Q: The target is an acetyltransferase from Actinomycetes, possibly a single domain of it: MWTINPVPVTDPAAQAILRAYLDDVASRYYGRPATVAELDTAMADDPSDDLVPPTGLFLLARSHDGVTGCVGIRVLDVTTAELTRMFVLPGARGRGGGDQLLRAAETAAQALGRERMRLDTRHDLVEARGLYAKHGYREIEAPEQRLYADHWFEKRLALGRQV

The starting minibinder is: MSVEELMKIAEKFRENNSMPMVSLYFKIYDYSQSKDPKLREKLAKKITDSILENIEEVLEILKQ

A model of the two together, with the target as the first chain:
């Protein structure tokens, strides 16, 4: 069972898993391990420094064995959040971790007063698209042009306990 | 109390590993950015309720 809590995006554990996330995404794109220079460029081109209040939030997942995954939330406006940085470390995969992270991100967005979650993904990340479909996300027209954003998804968040 | 004073207090909740405190920060922030009287009134009630529901944690953070 994972504990999933907000952490400062500047925290060393957050920075480490964000680099692992970009390594995984970039290496899948290249079909080979990404180089240090490629990762440095990717980190610079897609920074995570806005995943702090009031512009966003970064959630870190831990088990008894340590960090297992992460997910970020960007605040797009007063009603809509964007899910980003969804990642499960390879050693923690196959145990429903993606489901736990997605539910935690949705709960966090609701707690922040947002009623809609939006995201994009690459066409080659088939398991991610399956996860979102399972959780009731529907595909939408691209709301903007964004590099590597092949598919866009959206879900209206259920009204939960009001806070 | 002015909005500036409120945001100075709210800053203590900004980067916290507690969702209730982070949520409290966002409510105060949204309140500070809104000019809609109805939304401000709704947020003010939610802020008050959140503080009361979490009073011990709020007091601990404010001691720092």

How does it sit on the target?

A: All structures and binding outcomes here are computed, not measured. In the model, the binder's second helix supplies most of the interface. Its Met19 and Val22 lie against target Leu57, Ser23 meets target Ala111, and Tyr25, Phe26 and Tyr29 gather around the target loop carrying Pro53 and Pro54. Binder Asp30 forms a salt bridge with target Arg114, while Arg14, on the binder's first helix, hydrogen-bonds to the backbone of target Pro53.

Q: Each mutant is made from the best design so far, the parent. How does E15M compare with it in affinity?

A: Predicted affinity matches closely, so the parent stays. Glu15, in a binder loop, has no stable contact in the starting design. Methionine reaches target Pro8 and Val52, and binder Met19 adds target Leu112, but the extra contact brings no clear benefit.

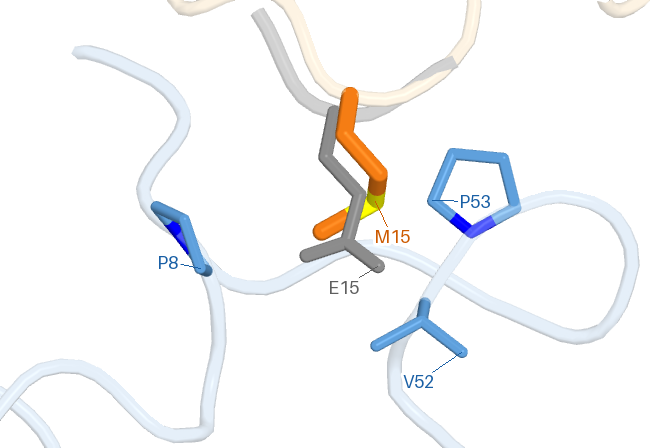
E15M beside target Pro8, Val52 and Pro53, with the old side chain gray, the new one orange and target residues blue. Throughout, dashed lines are the polar contacts of just the one model drawn; the text goes by what most predictions agree on, which may be fewer bonds.

Q: Is S23A favourable for binding?

A: Yes, it is predicted to be favourable, and this mutant becomes the parent. Ser23, on the binder's second helix, hydrogen-bonds to the backbone of target Ala111. Alanine gives up that bond but still rests on Ala111. A methyl group may suit this nonpolar spot better than a hydroxyl, and alanine also tends to stabilize helices.

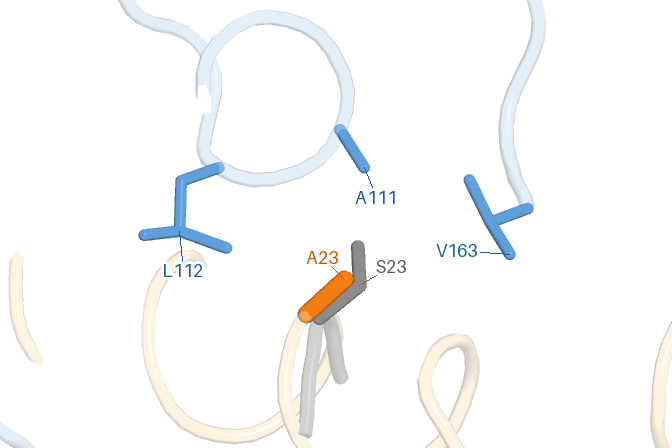
S23A with target Ala111, Leu112 and Val163.

Q: Judge F26Y with D30N: does binding drop?

A: Yes, predicted binding drops sharply. Binder Phe26 lies against target Pro53, Pro54, Val75 and Leu112; tyrosine loses Val75 and hydrogen-bonds to the backbone of target Gly56. Binder Asn30 trades the salt bridge for hydrogen bonds to target Arg114 and the Leu112 backbone, and binder Lys27 loses a bond to target Ala111. The new bonds apparently cannot replace what is lost, though the two mutations' shares are unknown.

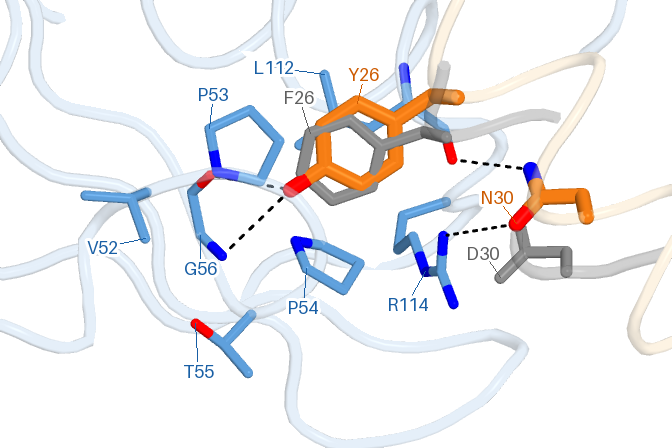
F26Y and D30N among target Pro53, Pro54, Gly56, Leu112 and Arg114.

Q: Does A23Y damage the interface?

A: Yes, binding is expected to suffer badly. Where alanine touches only target Ala111, tyrosine also reaches Ala108 and Leu112, but the binder shifts. Its Met19 leaves target Leu57 and Ala108, and its Phe26 leaves target Val75. The ring seems too bulky for a place where the two helices run close.

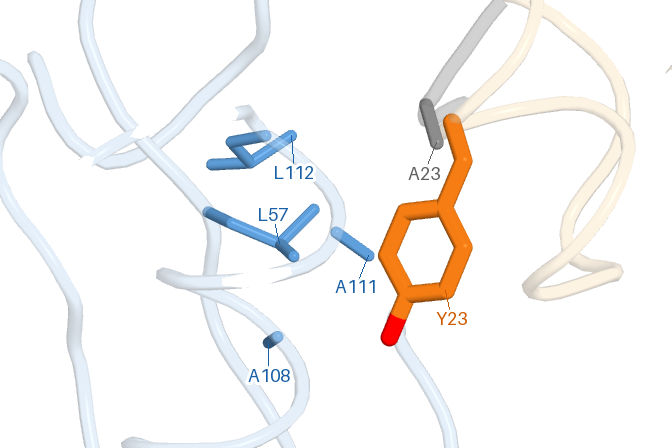
A23Y with target Leu57, Ala108, Ala111 and Leu112.

Q: Does A23S with Y25I lose or gain affinity?

A: It loses a great deal of predicted affinity, and the model cannot place the binder reliably. Serine at binder position 23 merely restores the starting residue, which points to Y25I for the lost placement. A short, branched isoleucine probably cannot cover target Pro53 and Pro54 as the flat tyrosine ring does.

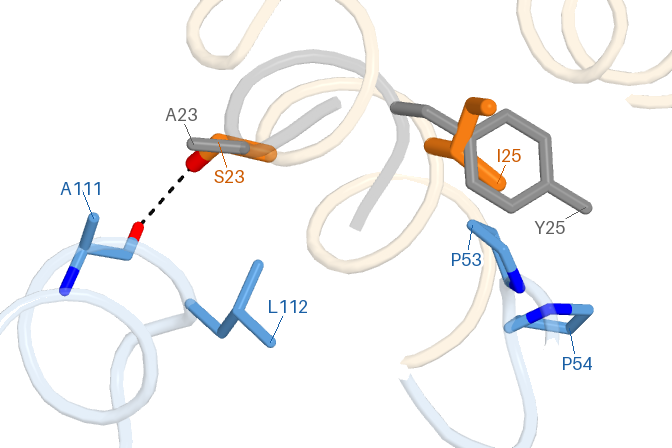
Y25I and A23S with target Pro53, Pro54, Ala111 and Leu112.

Q: How does F26D with K27R compare with the parent?

A: It falls far short in the prediction, with no trustworthy arrangement from which to read contacts. In the parent, Phe26 sits in a nonpolar patch of the target and Lys27 bonds to the backbone of target Ala111. Putting a charged aspartate in that patch is the likelier problem, since arginine keeps lysine's charge, but neither mutation appears alone.

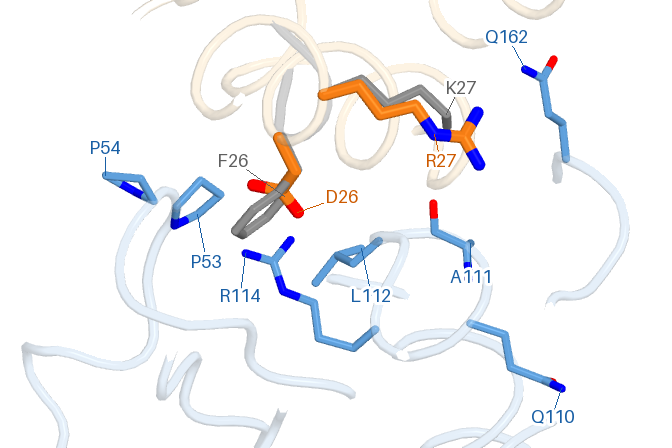
F26D and K27R laid onto the parent's pose, near target Pro53, Pro54, Ala111 and Leu112.

Q: Is E15L with M19L a favourable change?

A: Yes, computed binding improves, and both join S23A in the new parent. In the binder's loop, Glu15 rests on target Val52 in the outgoing parent, whereas leucine only grazes that area. On the second helix, Leu19 keeps methionine's contacts with target Pro6 and Ala108, and exchanges Leu57 and Leu112 for Thr107 and Ala111. Leucine may fit the target helix more snugly, but the credit belongs to the pair.

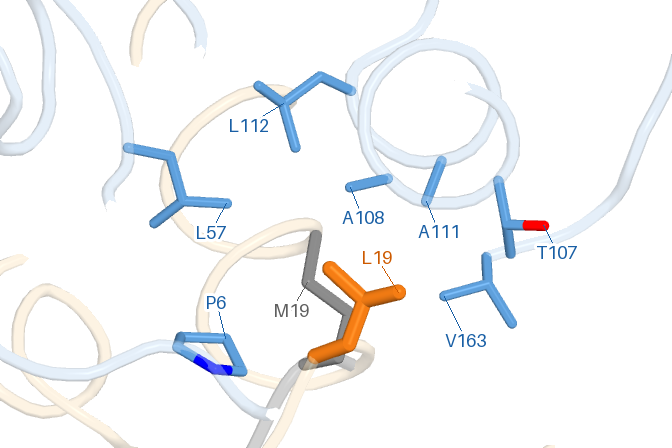
M19L among target Pro6, Leu57, Thr107, Ala108, Ala111 and Leu112.

Q: Judge L19I with A23S: does binding drop?

A: Yes, it drops in the model. Binder Ile19 holds target Pro6 and Ala108 but lets go of Thr107 and Ala111, perhaps because it branches nearer the backbone. Binder Ser23 touches target Leu112 as well as Ala111, yet serine already trails alanine here, so both mutations may contribute.

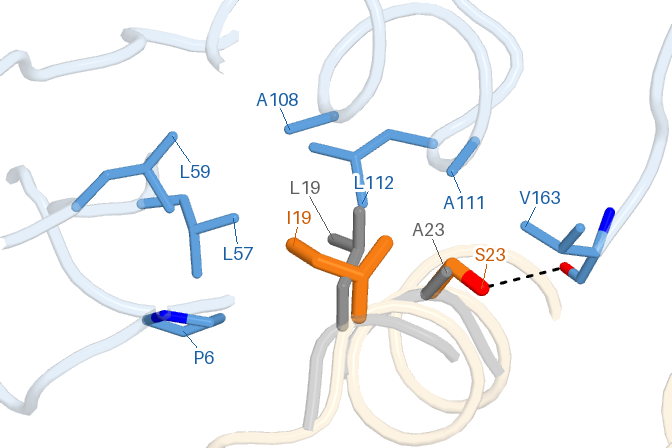
L19I and A23S with target Pro6, Ala108, Ala111 and Leu112.

Q: Does R14Y with L19R damage the interface?

A: Yes, predicted binding suffers severely, and the binder's position becomes uncertain. Tyrosine removes the arginine that bonds to target Pro53, while the new arginine brings a charge where binder Leu19 meets target Pro6, Ala108 and Ala111. Either could hurt, and burying an unpaired charge is usually costly.

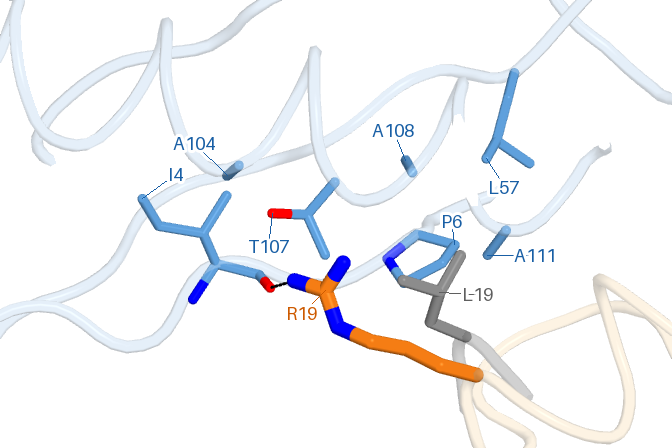
L19R near target Pro6, Thr107, Ala108 and Ala111.

Q: Does R14Y with E53R lose or gain affinity?

A: It loses predicted affinity. Binder Tyr14 still leans on target Pro53 but lacks the hydrogen bond, and binder Leu19 loses target Pro6. On the binder's third helix, Glu53 hardly reaches target Val163, whereas arginine bonds to the backbones of target Gln162 and Val163, apparently without making up the difference. Because this mutant still docks with Tyr14, L19R looks like the larger problem in the previous one.

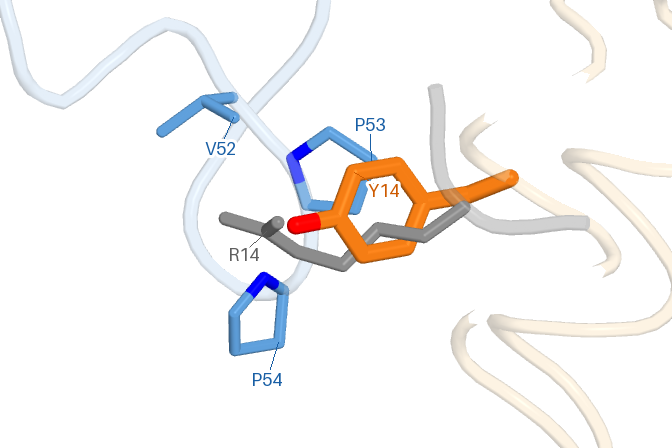
R14Y beside target Val52, Pro53 and Pro54.

Q: How does N17P compare with the parent?

A: The two are closely matched in modelled affinity, so the mutation is not kept. Asparagine and proline alike only brush target Asn5 and Pro6, suggesting that this binder loop position contributes little and tolerates a stiffer backbone.

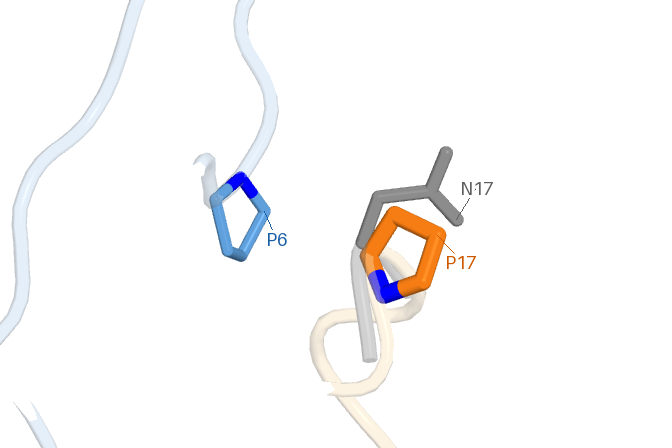
N17P beside target Pro6.

Q: Is Y25L with K42E favourable for binding?

A: No, it is predicted to be strongly unfavourable, and the binder finds no dependable seat. Lys42, on the binder's third helix, has no lasting contact with the target in the parent, whereas Tyr25 covers target Pro53 and Pro54. Losing that ring is the likelier cause, echoing the mutant with Y25I, though an effect of the charge reversal cannot be excluded.

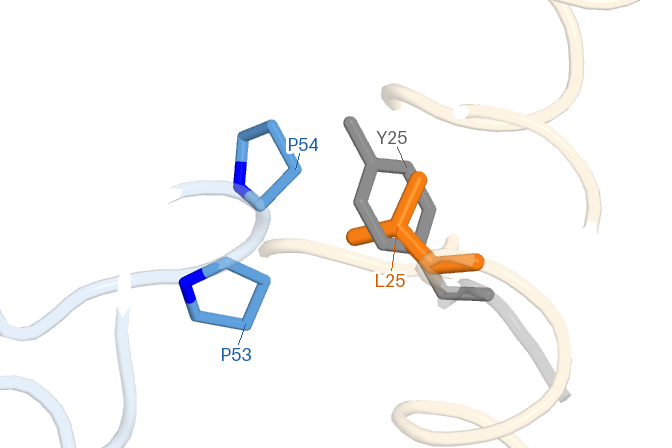
Y25L beside target Pro53 and Pro54.

Q: Judge Y29I: does binding drop?

A: Yes, computed binding drops. Both side chains reach target Pro54 from the binder's second helix, so the contacts alone do not explain it. An aromatic face may stack on proline better than a branched chain does.

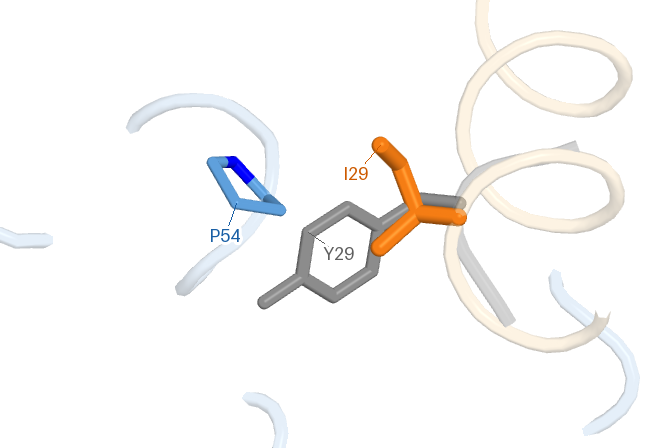
Y29I beside target Pro54.

Q: Does N16Y damage the interface?

A: Yes, binding is expected to suffer. Asn16, in the binder's loop, scarcely meets target Pro6, while tyrosine spreads over target Pro6, Val7, Pro8 and Pro53. Other contacts appear along the second helix, but binder Leu19 and Val22 both lose Pro6. The ring may be displacing more useful packing than it supplies.

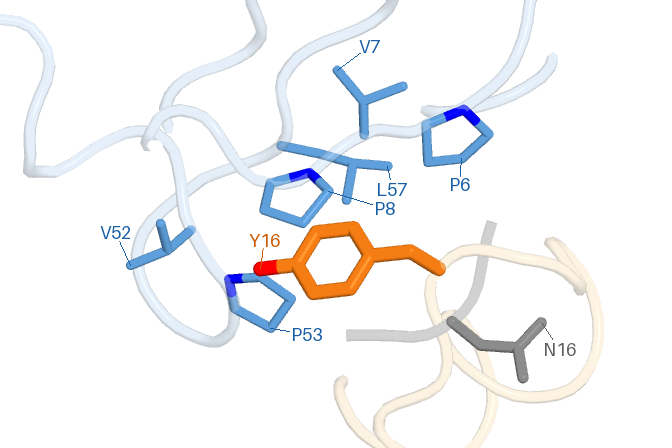
N16Y with target Pro6, Val7, Pro8 and Pro53.

Q: Does S18W with V22F lose or gain affinity?

A: It loses predicted affinity by a wide margin. Binder Ser18, in the loop, only skims target Pro6; tryptophan bonds to target Asn5 and covers Pro6, Leu57 and Leu59. Binder Phe22 adds target Pro53 to valine's Pro6 and Leu57. However, the binder moves, its Arg14 losing Pro53 entirely and its Leu19 losing Pro6. The combined bulk probably pushes it out of its seat.

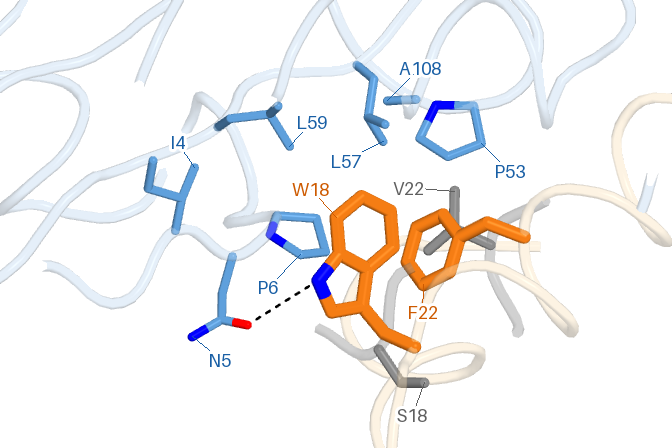
S18W and V22F with target Asn5, Pro6, Pro53, Leu57 and Leu59.

Q: How does A23M with K27F compare with the parent?

A: It falls short in modelled affinity. Binder Met23 extends from target Ala111 to Ala108 and Leu112, while binder Leu19 loses Ala108 and Ala111, and binder Phe26 loses target Val75. Phenylalanine at binder position 27 also forfeits lysine's hydrogen bonds to the backbones of target Ala111 and Val163. Crowding, as with A23Y, and the missing bonds are both plausible causes.

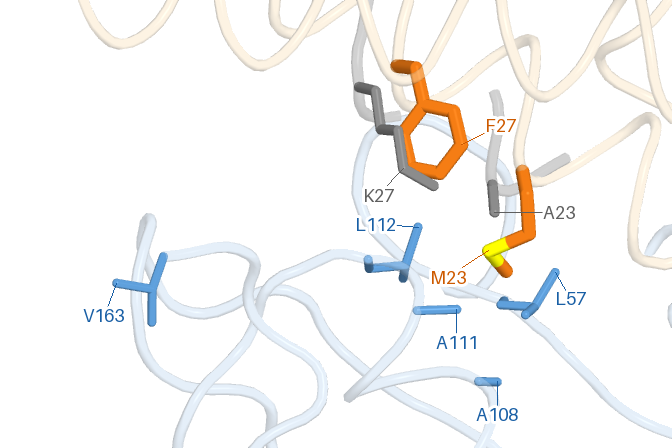
A23M and K27F with target Ala108, Ala111, Leu112 and Val163.

Q: Is R14Q with Y29L a favourable change?

A: No, it is very unfavourable for predicted binding. Binder Gln14 keeps the hydrogen bond and packing with target Pro53, but binder Leu29 nearly loses touch with target Pro54, and binder Val22 loses target Pro6. Removing the ring probably matters, as with Y29I, although arginine's length or charge may count too.

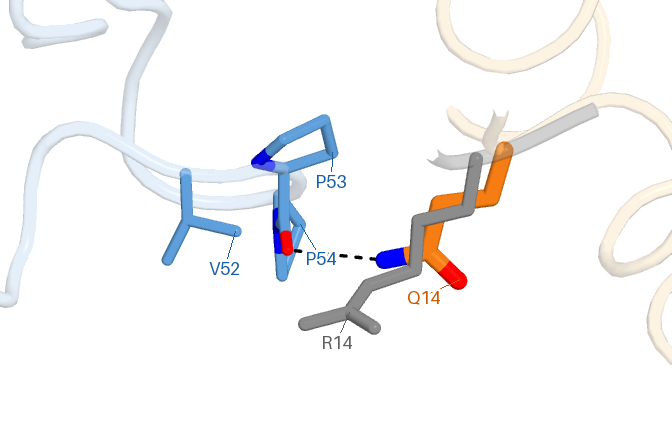
R14Q beside target Val52, Pro53 and Pro54.

Q: Which design is best overall?

A: The one carrying E15L, M19L and S23A, which is predicted to bind far better than the start, with a confidently modelled interface: MSVEELMKIAEKFRLNNSLPMVALYFKIYDYSQSKDPKLREKLAKKITDSILENIEEVLEILKQ

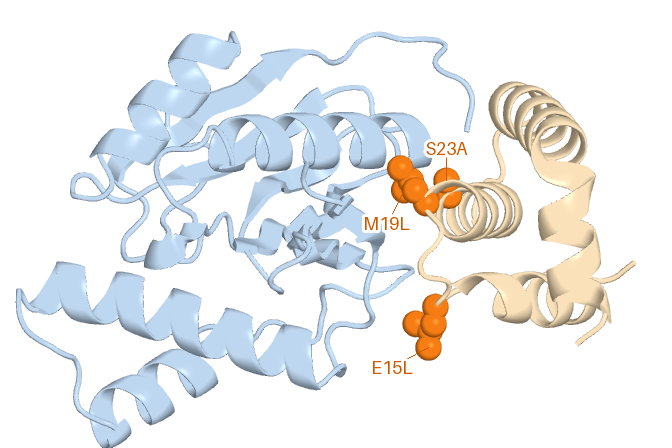
The whole final complex, with the target pale blue, the binder pale orange and the side chains changed by E15L, M19L and S23A as orange spheres.

Q: What does this target want from a binder?

A: The predictions favour aromatic rings at binder positions 25, 26 and 29 around target Pro53 and Pro54, with Phe26 also reaching target Val75 and Leu112. Along the same helix they favour modest nonpolar side chains: Leu19, Val22 and a small Ala23 against target Ala111. Polar links frame this patch, from binder Arg14 and Lys27 to the target backbone and from binder Asp30 to target Arg114.

They disfavour bulk at binder position 23, removal of the rings and, judging from paired mutations, charge at 19 or 26. Binder loop positions 15 and 17 look tolerant, but mutants with large rings at 16, or at 18 and 22 together, gain contacts at the expense of existing ones and are predicted to bind less well.